The binder, a 70-residue minibinder of three helices, covers a broad surface of a GyrI-like domain-containing protein from Bacillaceae. Two target helices, several strands and their neighbouring loops make up this surface, which mixes aromatic and aliphatic side chains with charged ones. All structures and binding outcomes here are computed predictions, and none comes from an experiment.

Target sequence: MKIVTLNEKRLVGFRVVCETLEGYQQEIPRALEKLTQHIEDINHVVNSNTIYGIFKVDAVPEEDGYWKCVEVETYDNTPHDMEQIILKQGSYAALDYDGPPQRIQLAYESLHQWSKGNNLERNLNAWTIEKYEKIESSRIECTIYDPIK

Starting binder: SIEEQIEAARERARELEAKIRAGDASPEVLTELRDVLIRLYDLLEEAGEEVPDPGASSQIERMAQRYARR

A model of the two together, with the target as the first chain:
Amino acid sequence: MKIVTLNEKRLVGFRVVCETLEGYQQEIPRALEKLTQHIEDINHVVNSNTIYGIFKVDAVPEEDGYWKCVEVETYDNTPHDMEQIILKQGSYAALDYDGPPQRIQLAYESLHQWSKGNNLERNLNAWTIEKYEKIESSRIECTIYDPIK
Amino acid sequence: SIEEQIEAARERARELEAKIRAGDASPEVLTELRDVLIRLYDLLEEAGEEVPDPGASSQIERMAQRYARR
Repeated sequence: MKIVTLNEKRLVGFRVVCETLEGYQQEIPRALEKLTQHIEDINHVVNSNTIYGIFKVDAVPEEDGYWKCVEVETYDNTPHDMEQIILKQGSYAALDYDGPPQRIQLAYESLHQWSKGNNLERNLNAWTIEKYEKIESSRIECTIYDPIK
Repeated sequence: SIEEQIEAARERARELEAKIRAGDASPEVLTELRDVLIRLYDLLEEAGEEVPDPGASSQIERMAQRYARR
């Protein structure tokens, strides 16, 4: 686990908002499938193998939910049914996770305990970032970025 | 049966989520929800069924952090 600074990122993708966790279980995979099926329609993709999942803890209603996105170098004719999100430059507590998808919650617990032990102040008004290099039903490879002040 | 265990885990998860949405977001409720969903996904994998995207589990993280402020 470490502290990193990330430069500004431009994301393009789909917002998912559900009333229940079961809704998210159903709709997030559909959003990811739609994103990967239409990724060739997105101009200037930085790395088509890298998928971002983002959410904001202390969100206003317009920021509620979960987004599946890719990073672009610049916005150019973004498909009308996709959304644009800008991640501002910021500092993060970061943890690399490689394992089963269901244990990502334990990875978050470990990261938060580490951050508390290092006296880091979390920034709940900034985006939490999950940077995925692999998403498979039995295994994910990602970096979790928890925003800090 | 594993199918019965899956349905029991789904039902318990719904009950815990309902408690959180009604304002009962104690650390004990949040911890049990986490554990129930991990168990559900383990059961799905054992049954040879598709495990949901990790982003759904990340919504538990968002709920836990948001409601724990109360």

Each mutant is built on the template, the best design so far, and compared with it.

## Mutant 1

What happens when the starting binder receives Ala25→Val, Pro54→Ala, Gln59→Met and Met63→Lys?

Prediction: The mutant is a better predicted binder and becomes the template. In helix 3, Gln59 met only the target's Tyr24, whereas the flexible, nonpolar Met59 also reaches Phe55, Gly65 and Tyr66. Ala54 keeps target Pro101 and Ile104 but loses Tyr132 and Ile140. Lys63 gives up target Leu21, and loop position 25 still has no lasting contact. Filling the aromatic patch may drive the gain, although no substitution is tested alone.

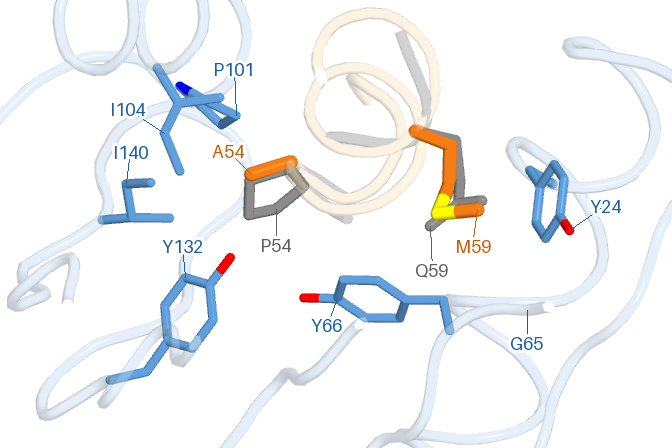
Pro54→Ala and Gln59→Met near target Tyr24, Tyr66, Pro101 and Ile104, with old side chains gray, new ones orange and target residues blue. Each close-up shows one of several predicted models, with close polar atoms joined by dashes; the text counts only contacts that most of the models share.

## Mutant 2

How do Ile38→Gln in helix 2 and Glu61→Asn in helix 3 fare?

Prediction: They give a much poorer predicted binder. Ile38 rested on target Gln102 and Leu106, while polar Gln38 meets only Arg103, probably sacrificing hydrophobic packing. Asn61 keeps target Tyr108 but lacks the glutamate's hydrogen bond to His112.

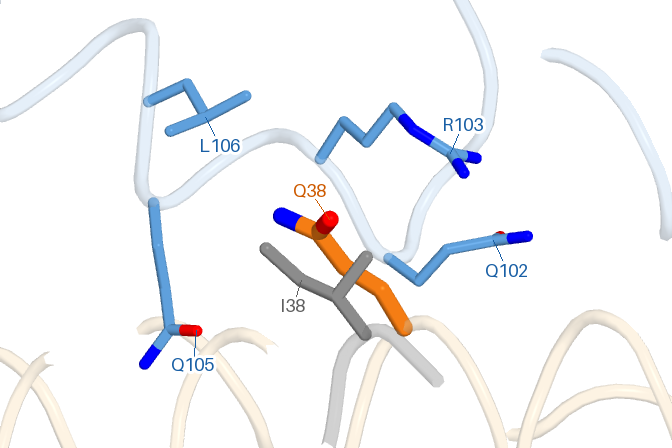
Ile38→Gln beside target Gln102, Arg103 and Leu106.

## Mutant 3

What follows from Glu17→Arg in helix 1 and Arg34→Lys in helix 2?

Prediction: This is a far poorer predicted binder. Glu17 hydrogen-bonded to the backbone of target Leu21; Arg17 turns to Glu22 and Gln25 instead, and the binder's Arg14 loses its salt bridge to Glu22. Lys34 preserves the salt bridge to target Glu109, so position 17 is the likelier cause.

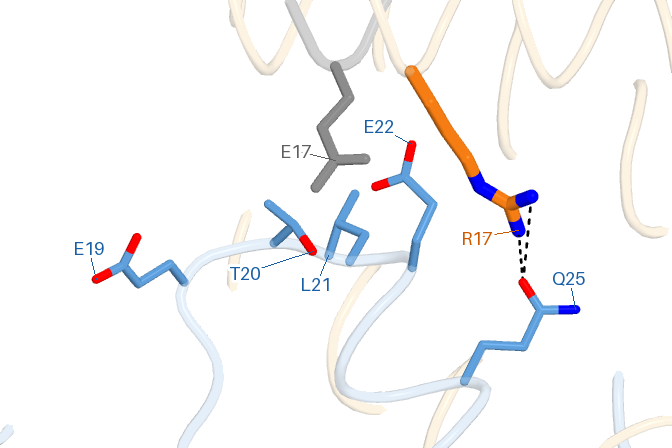
Glu17→Arg beside target Leu21, Glu22 and Gln25.

## Mutant 4

What do Ser58→Leu and Arg62→Asp do in helix 3?

Prediction: A much poorer predicted binder results. Leu58 lies against target Tyr108 but cannot make the serine's hydrogen bond to Glu130. Asp62 forfeits the arginine's salt bridge to target Asp64, which it may now repel, and only grazes Phe55.

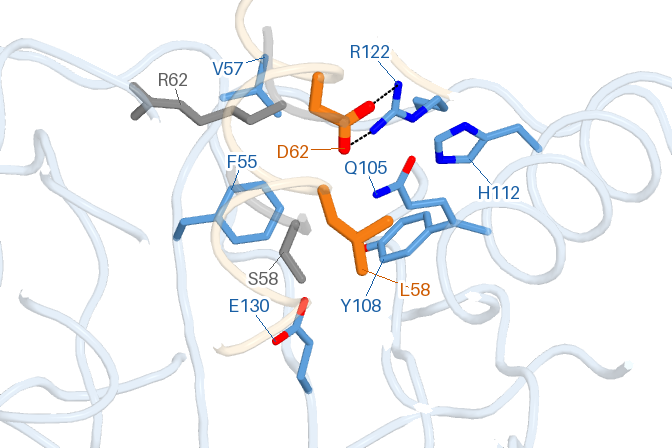
Arg62→Asp and Ser58→Leu among target Phe55, Tyr108 and Glu130.

## Mutant 5

How does the template respond to Glu45→Asp in helix 2 and Ser57→Pro in helix 3?

Prediction: The mutant is a better predicted binder, and both substitutions are carried forward. Pro57 keeps the serine's contact with target Gln105 and adds Gln102. Proline often suits a helix's first turn and may stiffen this one. Position 45 only brushes the target with either acid.

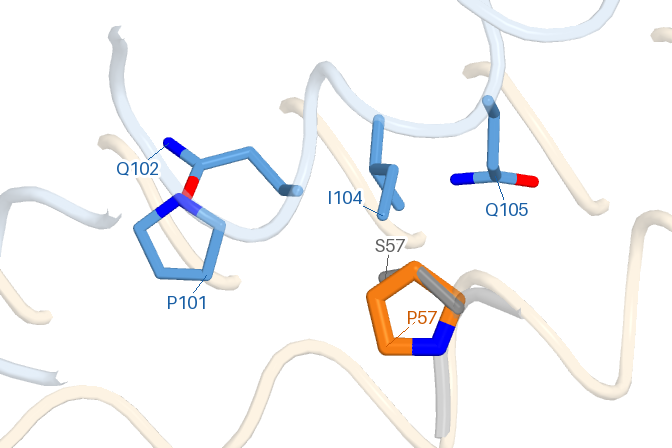
Ser57→Pro beside target Gln102 and Gln105.

## Mutant 6

What comes of combining Glu17→Leu, Tyr41→Gln, the loop substitution Pro52→Tyr and Ser58→Ile?

Prediction: The combination is a far poorer predicted binder, with no reliable placement on the target. Leucine and isoleucine cannot supply the side-chain hydrogen bonds that went to the target's Leu21 backbone and Glu130. Tyr41 and Pro52, which both lay against target Gln25, also change, so the cause remains open.

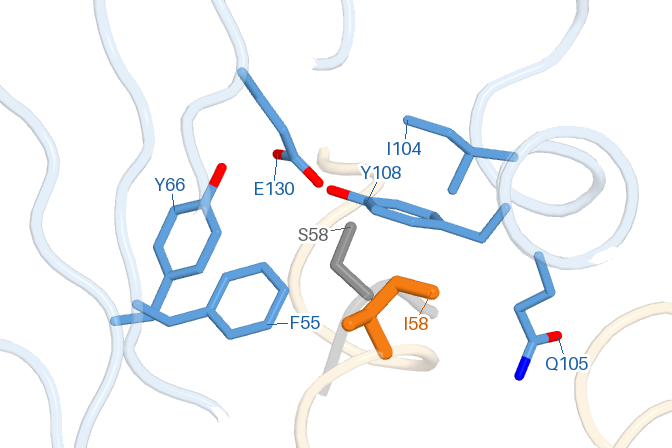
Ser58→Ile near target Phe55, Tyr108 and Glu130.

## Mutant 7

What if Glu17→Arg is paired with Asp45→Arg?

Prediction: This too is a much poorer predicted binder. Arg17 again abandons the target's Leu21 backbone, and the binder's Arg14 again loses target Glu22. Arg45 reaches target Pro100, while the binder's Asp42 loses its hydrogen bond to Gln102. The repeated pattern suggests that arginine, unable to accept a backbone NH hydrogen bond, suits position 17 badly.

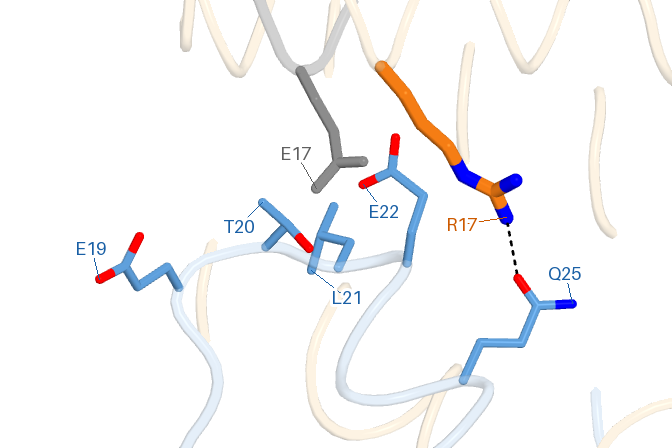
Glu17→Arg near target Thr20, Leu21 and Glu22.

## Mutant 8

What is the effect of Val51→Ser in the loop before helix 3, together with Ile60→Arg?

Prediction: The pair makes a far poorer predicted binder. Ser51, like valine, hydrogen-bonds with target Ser137, and Arg60 retains the isoleucine's neighbours, target Leu21 and Gln105. These contacts explain little, though placing a charge against leucine may be costly.

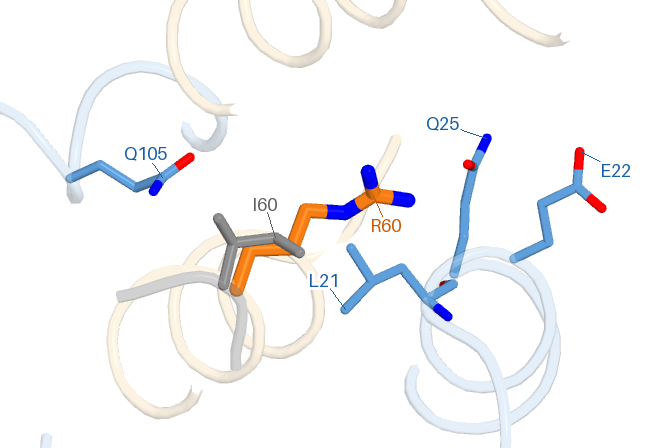
Ile60→Arg beside target Leu21 and Gln105.

## Mutant 9

Where do Arg34→Trp and Met59→Ala lead?

Prediction: They lead to a much poorer predicted binder. Trp34 keeps target Gln105 but loses Leu106 and the salt bridge to Glu109. Short Ala59 touches only target Tyr24, leaving Phe55, Gly65 and Tyr66 behind. Either loss could matter.

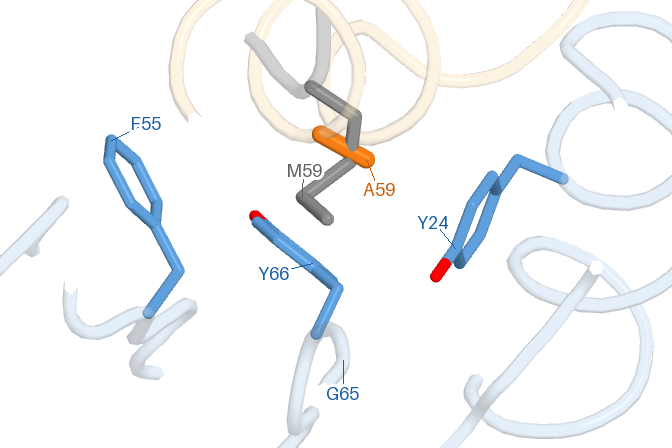
Met59→Ala facing target Tyr24, Phe55, Gly65 and Tyr66.

## Mutant 10

How does a mutant carrying Arg14→His and Tyr41→Val compare?

Prediction: It is a far poorer predicted binder, and its position on the target is uncertain. Histidine, short and mostly neutral, is unlikely to reproduce the arginine's salt bridge to target Glu22. Valine probably cannot span target Gln25 and Gln102 as the tyrosine ring did.

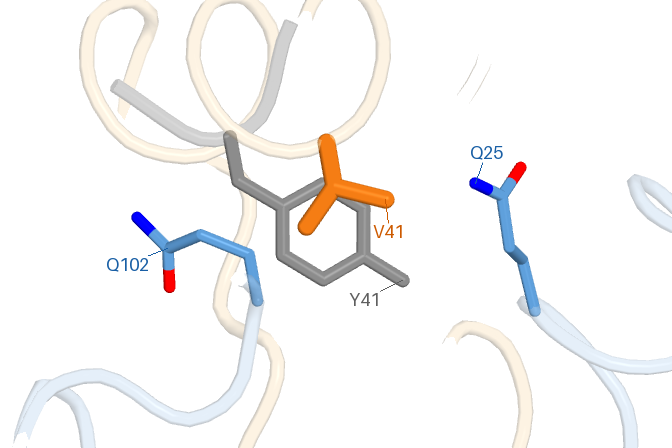
Tyr41→Val near target Gln25 and Gln102.

## Mutant 11

What about Arg10→His, Arg14→Ile, Glu49→Asp and Glu61→Arg together?

Prediction: The result is a much poorer predicted binder without a dependable docked structure. Binder positions 10 and 49 had only glancing contacts. More plausible causes are Ile14, which cannot pair with target Glu22, and Arg61, which reverses the charge beside target Tyr108 and His112.

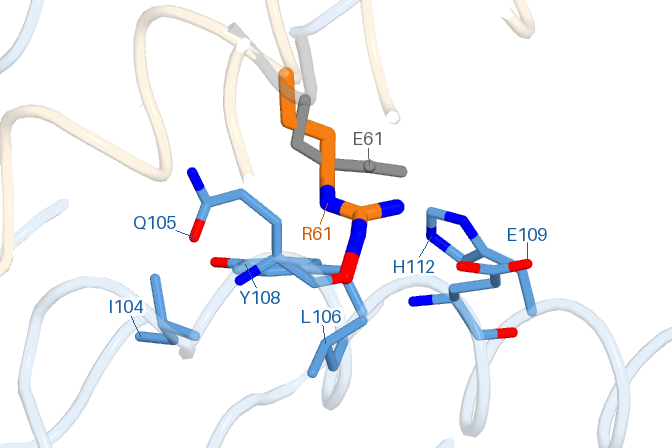
Glu61→Arg near target Tyr108, Glu109 and His112.

## Mutant 12

What do Arg10→Pro in helix 1 and Asp42→Glu in helix 2 change?

Prediction: The mutant is a poorer predicted binder. The longer Glu42 keeps the salt bridge to target Arg103 but misses the hydrogen bond to Gln102. Position 10 still only skims the target, though a mid-helix proline may strain the binder.

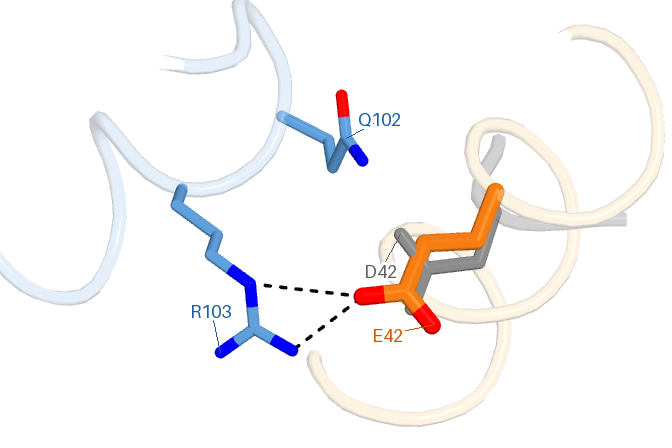
Asp42→Glu beside target Gln102 and Arg103.

## Mutant 13

How does helix 2 behave with Leu33→Lys and Tyr41→Leu?

Prediction: This mutant is a far poorer predicted binder and docks differently. Leu41 meets target Arg103 in place of Gln25 and Gln102, while position 33 trades a faint contact with target Leu21 for one with Gln113. Losing the ring or adding the charge may unsettle the original arrangement.

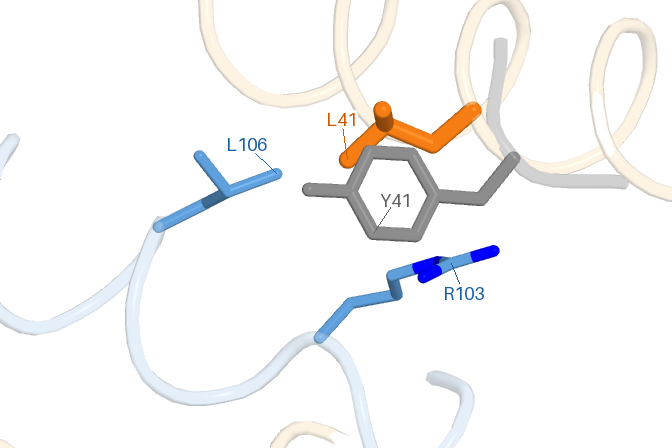
Tyr41→Leu near target Arg103 and Leu106, with the old binder laid onto the new pose.

## Mutant 14

What results from Asp45→His and Val51→Thr?

Prediction: Together they yield a much poorer predicted binder. His45, like the aspartate, only grazes target Ser138. Thr51 lacks the valine's backbone hydrogen bond to target Ser137, and the binder's Arg14 packs less against Glu22. Such modest changes do not readily explain so large a drop.

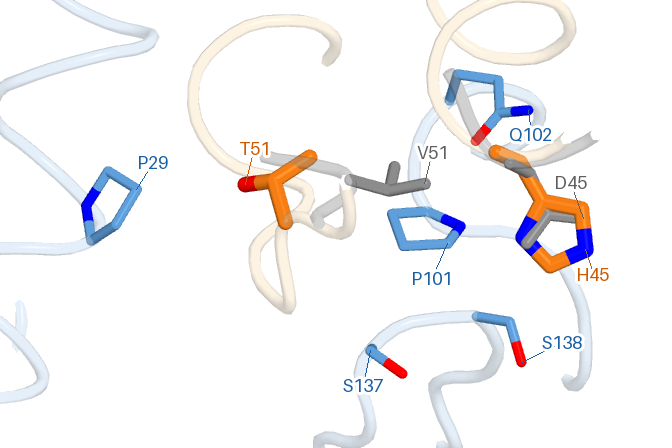
Val51→Thr and Asp45→His near target Pro101, Ser137 and Ser138.

## Mutant 15

What happens with Glu17→Asp and Glu61→Ile?

Prediction: The mutant is a better predicted binder and takes over as template. Asp17 loses target Thr20, which the binder's Arg21 picks up, but preserves the hydrogen bond to the Leu21 backbone. Ile61 gives up the bond to target His112 and nestles against Gln105 and Tyr108. Nonpolar packing may compensate here in a way that Asn61 could not.

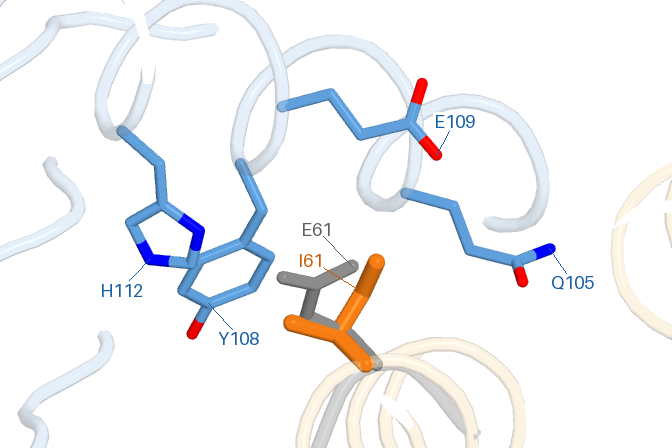
Glu61→Ile beside target Gln105, Tyr108 and His112.

## Mutant 16

How do Asp17→Asn, Leu33→Met, Val51→Ile and Gln65→His perform together?

Prediction: They produce a far poorer predicted binder. Neutral Asn17 loses the bond to the target's Leu21 backbone, and Met33 loosens against Leu21. Ile51 drops the backbone bond to target Ser137. In helix 3, His65 forfeits the glutamine's hydrogen bonds to target His112 and Arg122. The cost may well be shared.

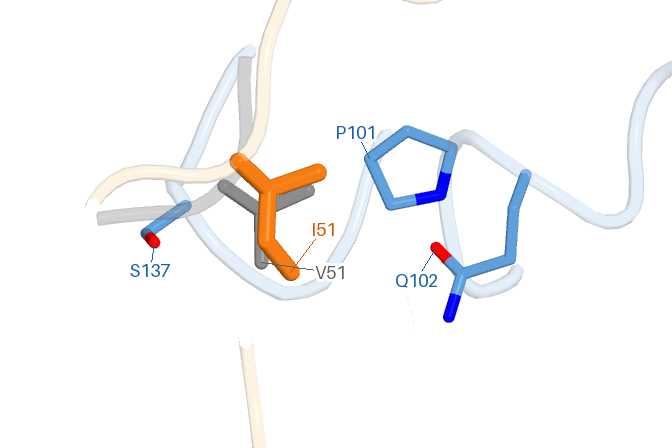
Val51→Ile near target Pro101, Gln102 and Ser137.

## Mutant 17

What if Asp42→Glu accompanies Met59→Gly?

Prediction: This is a much poorer predicted binder. Glu42 again holds target Arg103 but not Gln102. Gly59 leaves the target's aromatic patch nearly empty and may weaken helix 3. The drop exceeds that of the earlier Glu42 mutant, pointing toward position 59, although the template and partner substitution differ.

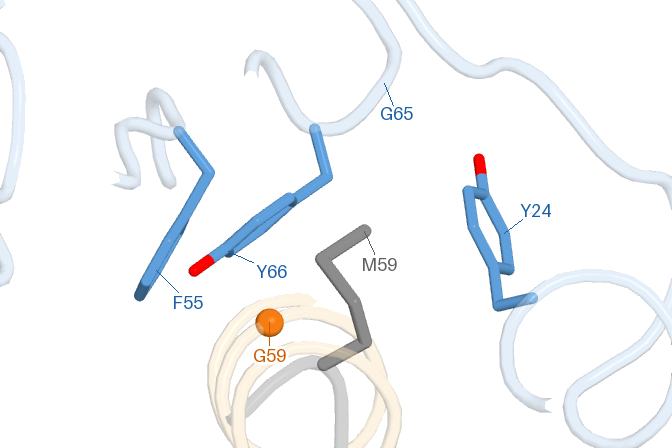
Met59→Gly facing target Tyr24, Phe55, Gly65 and Tyr66.

## Mutant 18

What is the outcome of Asp17→Asn, Leu33→Ile, Tyr41→Phe and Ile60→Leu?

Prediction: A far poorer predicted binder emerges. Phe41 keeps target Gln102 and adds Gln25, but Asn17 loses its backbone partner, and both Ile33 and Leu60 leave target Leu21. This concerted retreat from Leu21 suggests that side-chain shape matters as well as hydrophobicity.

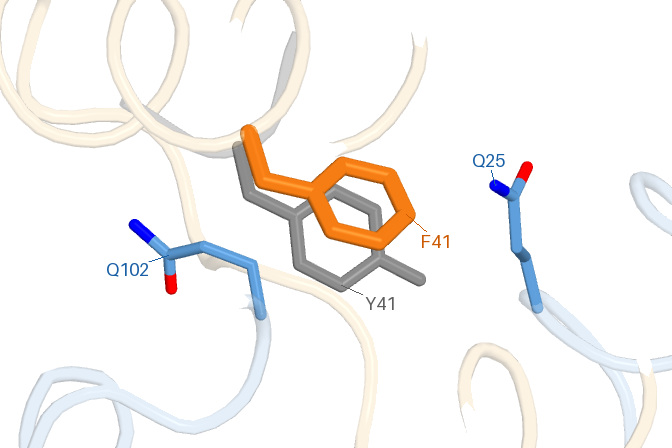
Tyr41→Phe beside target Gln25 and Gln102.

## Mutant 19

What do Ile38→Leu, Glu49→Arg, Val51→Met and Ala56→Pro bring?

Prediction: The mutant is a much poorer predicted binder. Pro56 adds target Ile28 to the alanine's contacts with Tyr24 and Gln25. However, Leu38 keeps only target Arg103, losing Gln102 and Leu106, and loop residues Arg49 and Met51 both leave target Ser137. These losses may outweigh the added packing.

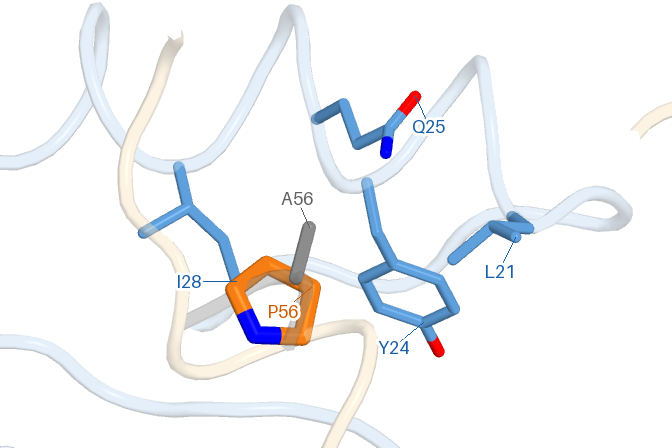
Ala56→Pro near target Tyr24, Gln25 and Ile28.

## What the target favors

Mutant 15 is the best design overall, a far better predicted binder than the start, with a confidently modelled interface. It carries Glu17→Asp, Ala25→Val, Glu45→Asp, Pro54→Ala, Ser57→Pro, Gln59→Met, Glu61→Ile and Met63→Lys.

Final binder: SIEEQIEAARERARELDAKIRAGDVSPEVLTELRDVLIRLYDLLDEAGEEVPDAGAPSMIIRKAQRYARR

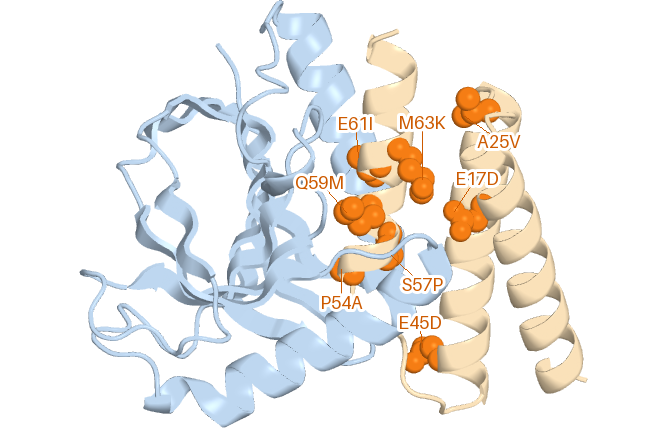
The whole final complex, with the target pale blue, the binder pale orange and side chains that differ from the start as orange spheres.

Because substitutions always come in groups, advice on any single position is an inference. The predictions favor well-fitted nonpolar packing: Met59 in the target's Tyr24, Phe55 and Tyr66 patch, Ile61 on Tyr108, Ile38 on Leu106, and Leu33 and Ile60 on Leu21. They also favor the binder's Tyr41 and Pro57 against target Gln102, and Val51 beside target Ser137.

Among polar contacts, they favor an acid at binder position 17 for the target's Leu21 backbone, Asp42 for Gln102 and Arg103, Ser58 for Glu130, and Gln65 for His112 and Arg122. Arginines at binder positions 14, 34 and 62 complement the target's Glu22, Glu109 and Asp64.

The predictions weigh against shrinking the binder's Met59, putting bulky nonpolar residues at 58, placing arginine at 17, 60 or 61, and removing those salt bridges. Even conservative swaps at 38, 41, 42 and 60 appear only in poorer predicted binders.